Redesigning a minibinder against HypA

The target is the hydrogenase maturation factor HypA from Planctomycetota: MHEHSLVKNLLRQADAIRRQHDAKRVDEIRVEIGPLSGVEPLLLASAFKQLACEEIFCNAQLIIDQVELVARCNACEKQFVIHDFDFRCADCGRGVDVIRGDELQLVSVSLASDEPATTGKTR

The starting binder has 65 residues: QERRRRIEPNEPIPVSDLRDQALTLWREFMQPDPDKARLRARAEALIRAYPQHRAPFEKFIRQLQ

The binder's two N-terminal strands form backbone hydrogen bonds along target L104 to S113, and the following loop places binder I13 and V15 against target L6, L10, V39 and L104. The binder's first helix crosses target L36 and reaches the loop from D84 to R88, which the third helix also meets. All structures and changes in binding here are computed, not measured. Each design is made from and compared with the reference, the best design so far, initially the starting binder.

The predicted grip of the P12->K/P56->N variant on the target tightens. Binder position 12, in the second strand, still rests against target E103, and position 56, in the third helix, against target D84 and F85. These contacts do not explain the gain. Replacing prolines may ease strand and helix geometry, and lysine may suit the nearby glutamate, but neither mutation is tested alone. This design becomes the reference.

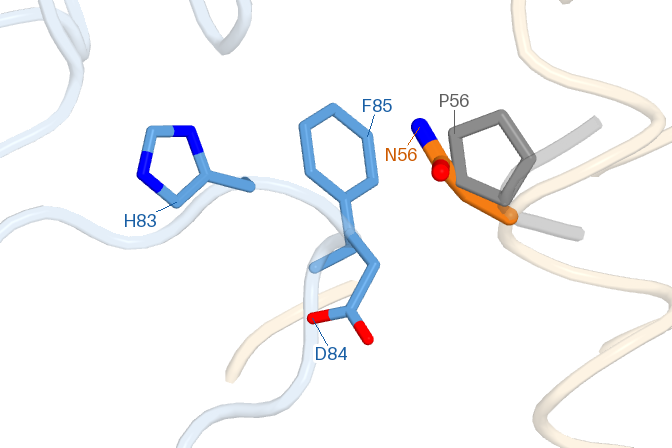
Binder P56->N near target D84 and F85, with the old side chain gray, the new one orange and target residues blue. Throughout, dashed lines are the polar contacts of just the one model drawn; the description keeps to bonds found in a majority of the models.

According to the structural model, R3->V/K12->P leaves binding essentially unaffected. In the first strand, binder V3 keeps the backbone hydrogen bond to target S113 and adds contact with E115. The restored proline still touches target E103. This suggests that binder K12 is dispensable, although the valine could mask a loss. Neither mutation is kept.

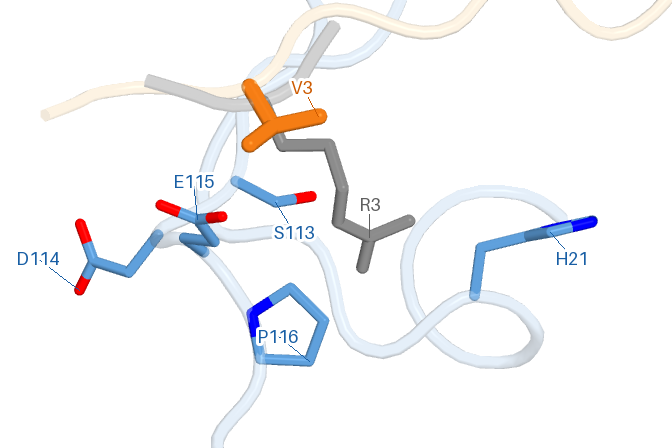
Binder R3->V near target S113 and E115.

Swap in E2->Q/N56->H and the design is expected to bind much like the reference, which stays. Binder Q2, being neutral, gives up the salt bridge to target R25 and leans on A112. Binder H56 meets target D84 and F85 just as asparagine does, so this helix position appears to accept different polar side chains.

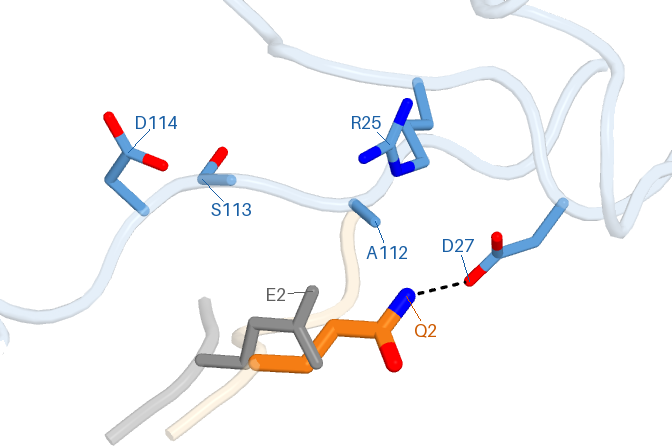
Binder E2->Q near target R25, D27 and A112.

With R3->Q/H53->F, the modelled association with the target seems to deteriorate. Binder Q3 retains its backbone bond to target S113 and touches E115. In the loop before the third helix, binder F53 still contacts target F85, but its nonpolar ring cannot make histidine's hydrogen bond to the backbone of target P35. That loss is the likelier cause, since other substitutions at position 3 are tolerated. The design is dropped.

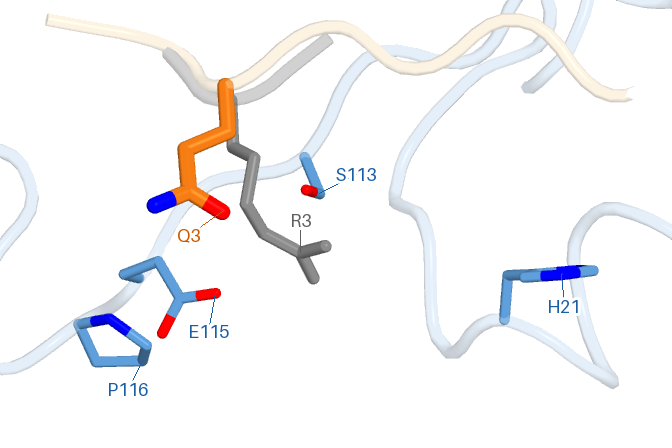
Binder R3->Q near target S113 and E115.

The computed grip of the E2->Q/N10->Q variant neither tightens nor loosens appreciably. Binder Q2 trades the salt bridge with target R25 for a backbone hydrogen bond to S113, while binder R3 loses its own bond to that residue. In the second strand, the longer binder Q10 stays paired with target L106, hydrogen bonds to Q105 and touches V107. Gains and losses may cancel, and the reference stands.

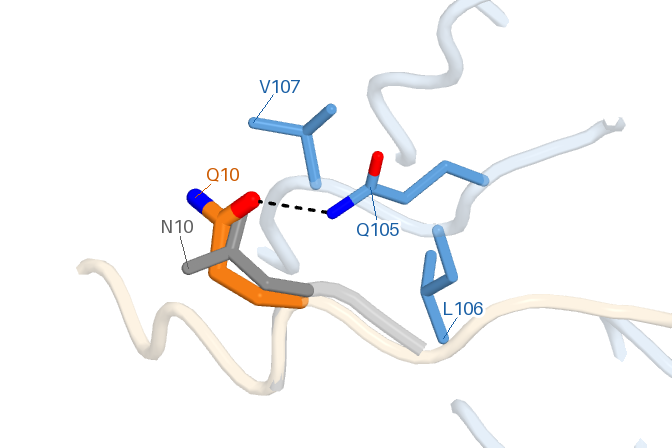
Binder N10->Q near target Q105, L106 and V107.

According to the structural model, L18->W/M30->Y greatly decreases binding. In the reference's first helix, L18 lies against target L36, and M30 against target R88 and G95. The variant cannot be placed reliably on the target, so its contacts are unknown. One or both aromatic rings may be too bulky for these sites. Both mutations are discarded.

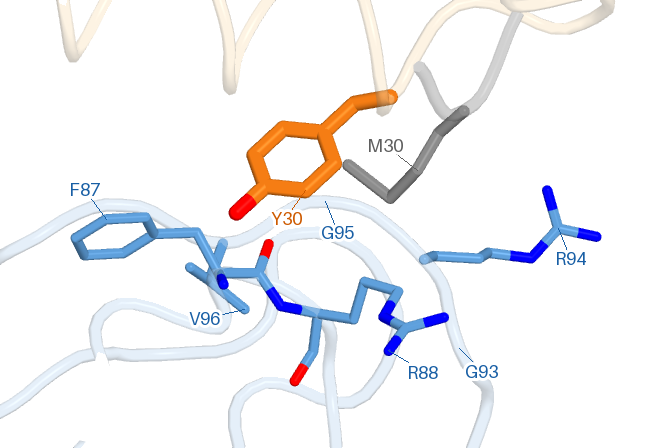
Binder M30->Y, laid onto the reference's pose, near target R88 and G95.

Swap in L18->A/Y50->F and the result is a much weaker predicted binder. Binder A18 no longer reaches target L36, and loop position 50 loses its faint contact with target G38. In the third helix, binder F57 and K59 also lose their packing against target F85 and D84. Removing the leucine's hydrophobic support may unsettle the helices, though the missing tyrosine hydroxyl could also matter. The reference is retained.

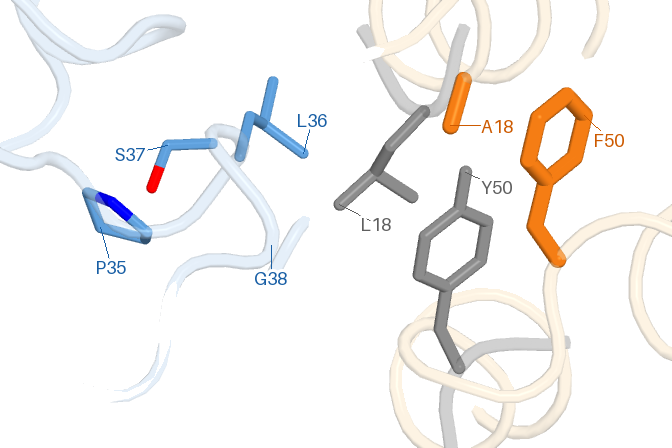
Binder L18->A/Y50->F near target L36 and G38.

With A22->T/M30->L, the predicted association seems to improve. Both positions are in the first helix. Binder A22 only grazes target L36 and F87, whereas T22 packs against both. Binder L30 keeps methionine's contact with target R88 but not with G95. Threonine plausibly fills a small hydrophobic gap, although the leucine may contribute too. This design becomes the reference, carrying K12 and N56 with it.

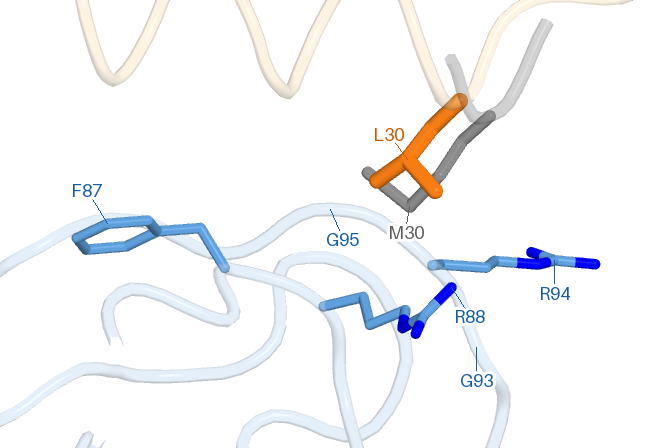
Binder M30->L near target F87, R88 and G95.

The modelled grip of the N10->H/V15->H variant loosens sharply. Binder H10 preserves the backbone pairing with target L106. Binder V15 nestles among target L6, S37, V39 and L104, with a backbone hydrogen bond to H2, but its replacement touches only L104. Binder S16 and H53 also lose their bonds to the target backbone. A larger, polar ring probably fits this mostly hydrophobic pocket poorly, and the design is set aside.

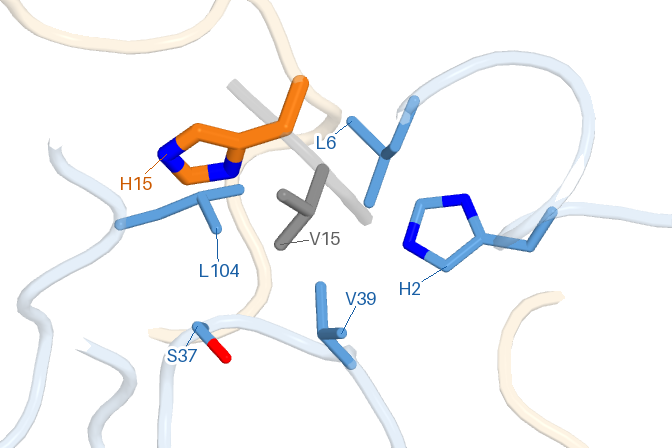
Binder V15->H near target L6, S37, V39 and L104.

In the structural model, R3->I/E11->R leaves binding about where it was. Both strand positions keep their backbone bonds. Binder I3 adds contact with target E115, binder R11 hydrogen bonds to target Q13, and binder E2 gains a salt bridge to target K24. Polar contacts must compete with water, which may explain the small return. Neither mutation is carried forward.

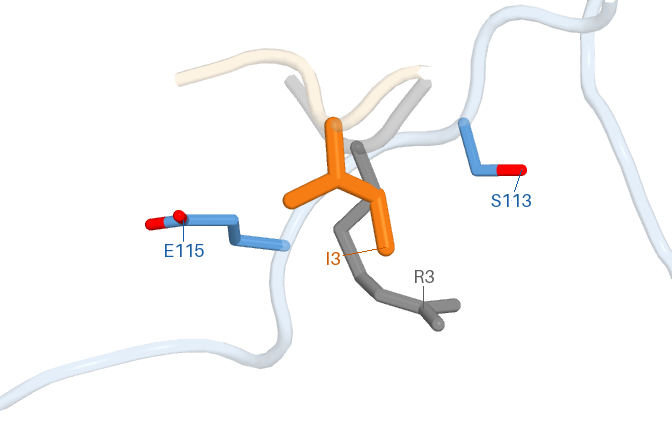
Binder R3->I near target S113 and E115.

Swap in R5->A/K12->R and the design is predicted to bind about as well as the reference. Binder A5 is too short to touch target H21 but keeps the backbone bond to L111. Binder R12 adds a salt bridge to the existing contact with target E103. The effects may offset each other or both be small, and the reference is unchanged.

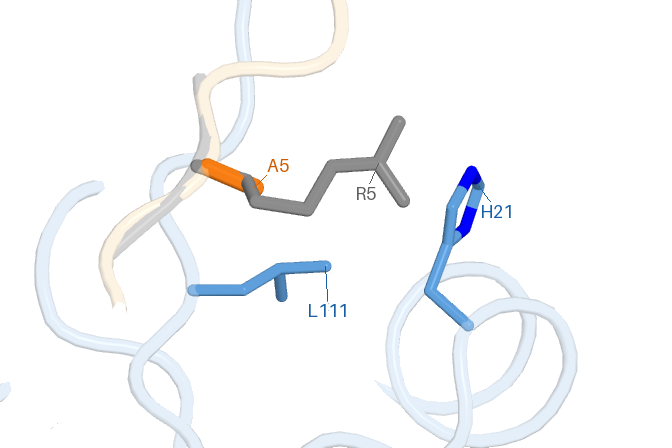
Binder R5->A near target H21 and L111.

With R3->V/T24->D, the computed association seems to hold. Binder V3 again pairs with target S113 and touches E115, while binder position 24, in the first helix, makes no lasting target contact with either side chain. Elsewhere, binder E2 gains a salt bridge to target K24, and binder I13 slips off target L10. With no net benefit, the design is not adopted.

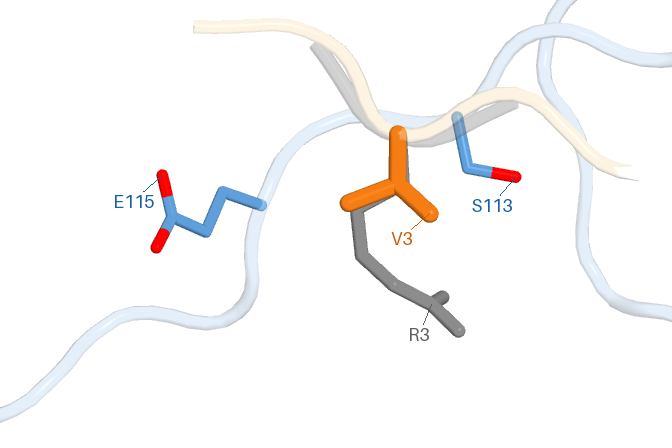
Binder R3->V beside target S113 and E115.

The predicted grip of the E8->F/W26->V variant loosens greatly. Between the strands, binder F8 settles on target S108, which glutamate only brushes. In the first helix, binder W26 spans target F85 through R88 and hydrogen bonds to the F85 backbone, whereas valine reaches only F87. Binder Q63 also loses its bond to target R88. Losing the broad indole ring is the likeliest cause, though it is not tested alone. Both mutations are rejected.

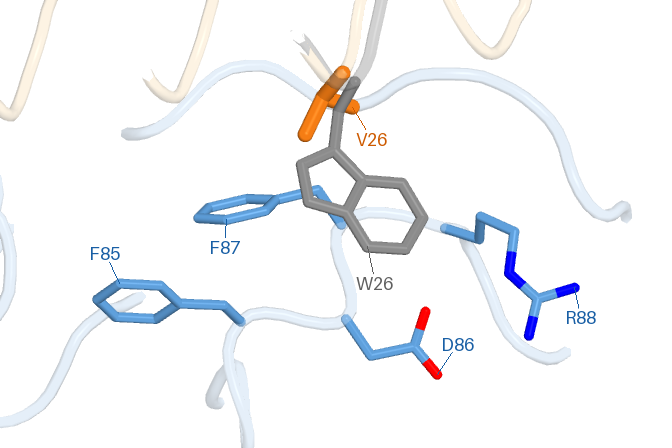
Binder W26->V near target F85, D86, F87 and R88.

According to the model, R6->H/N56->S has little effect on binding. In the first strand, binder H6 keeps the contact with target S108 and the hydrogen bond to S110. It sheds both a salt bridge to target E28 and a repulsion from target R30, perhaps an even trade. Binder S56 still meets target D84 and F85. The reference stays.

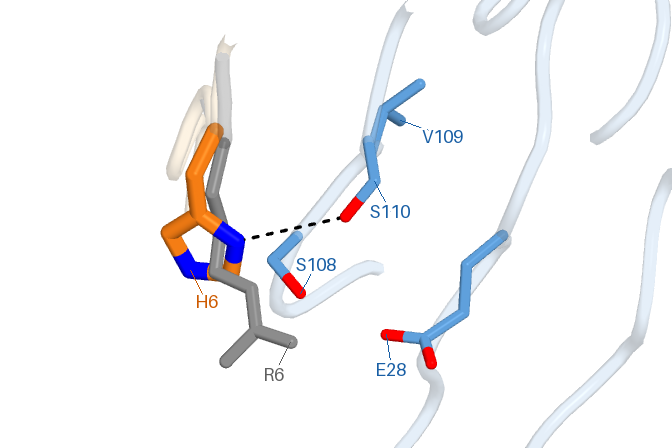
Binder R6->H near target E28, S108 and S110.

Swap in R6->K/Q63->Y and expected binding remains close to that of the reference. Of arginine's contacts, binder K6 keeps only the one with target S108. In the third helix, binder Y63 hydrogen bonds to target D86 in place of R88, so one polar partner may simply substitute for another. Neither mutation is kept.

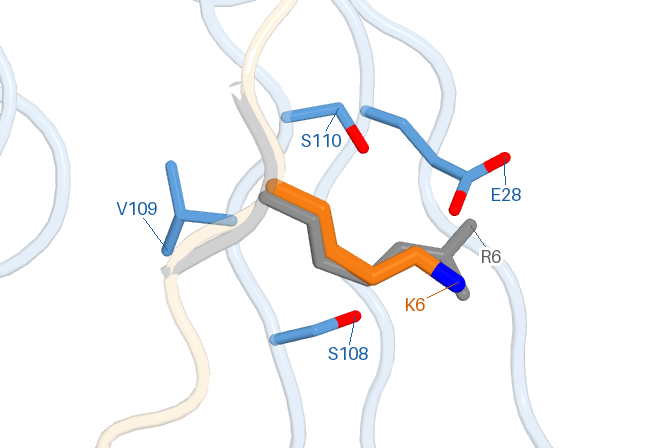
Binder R6->K near target E28, S108 and S110.

With R3->F/R5->L, the modelled association appears steady. Binder F3 adds packing against target E115, and binder L5 against target L111 as well as H21, while both retain their backbone bonds. Extra hydrophobic contact seems to add little to a strand already paired through its main chain. The reference stands.

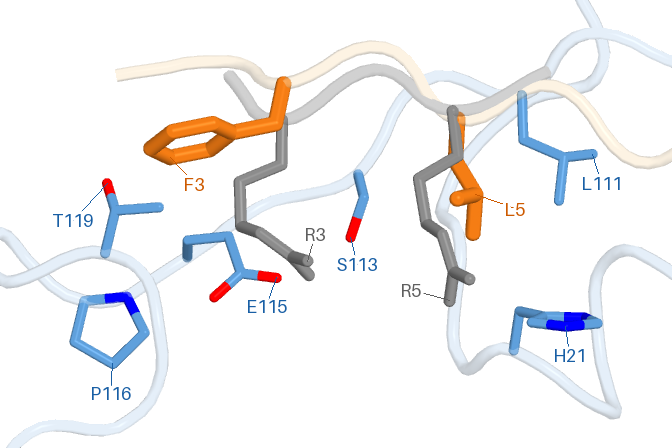
Binder R3->F/R5->L near target H21, L111, S113 and E115.

The computed grip of the Q52->E/Q63->E variant is about the same as the reference's. In the binder loop, Q52 touches target E40, and glutamate puts a like charge beside it. Binder E63 turns the hydrogen bond with target R88 into a salt bridge, but also sits near the acidic target D86. Attraction and repulsion plausibly balance, and the design is not adopted.

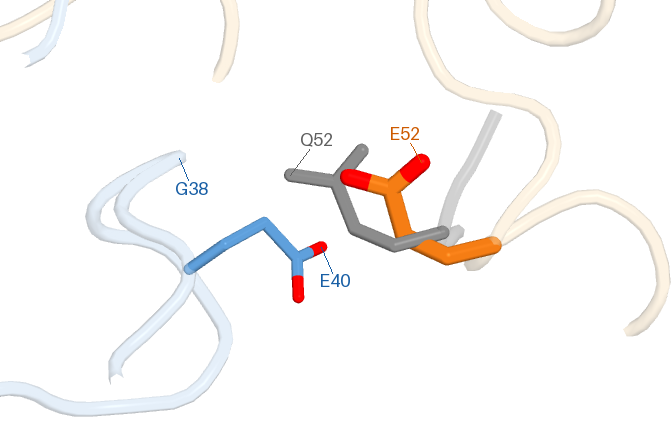
Binder Q52->E near target G38 and E40.

The best design overall carries P12->K/A22->T/M30->L/P56->N and is predicted to bind far better than the start: QERRRRIEPNEKIPVSDLRDQTLTLWREFLQPDPDKARLRARAEALIRAYPQHRANFEKFIRQLQ

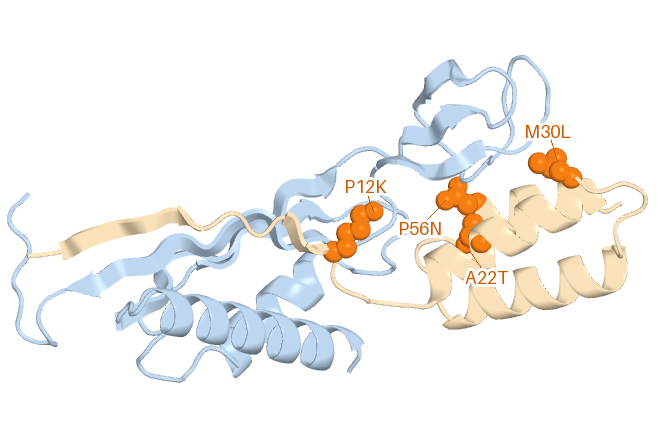
The final complex, with the target pale blue, the binder pale orange and the side chains that differ from the start as orange spheres.

Against HypA, the predictions favor backbone pairing along the target's strand, combined with closely fitted side chains on its loops. On the binder, that means a compact hydrophobic residue such as V15 between target L6, V39 and L104, a medium aliphatic one such as L18 on target L36, and tryptophan at position 26 across target F85 to R88. Position 53 appears to need a side chain that can hydrogen bond to the backbone of target P35. These assignments are inferences, because every design changes a pair of residues.

The predictions also favor binder T22 together with L30, and replacing the prolines at positions 12 and 56. Asparagine, histidine and serine all serve at position 56, while the need to change position 12 is less certain. Binder strand positions 2, 3, 5, 6 and 11 accept other side chains, and rearranging charges there or at positions 52 and 63 brings no clear predicted gain. The changes to avoid are a bulky polar ring at binder position 15, a much larger or smaller residue at 18, a small one at 26, and a purely nonpolar ring at 53.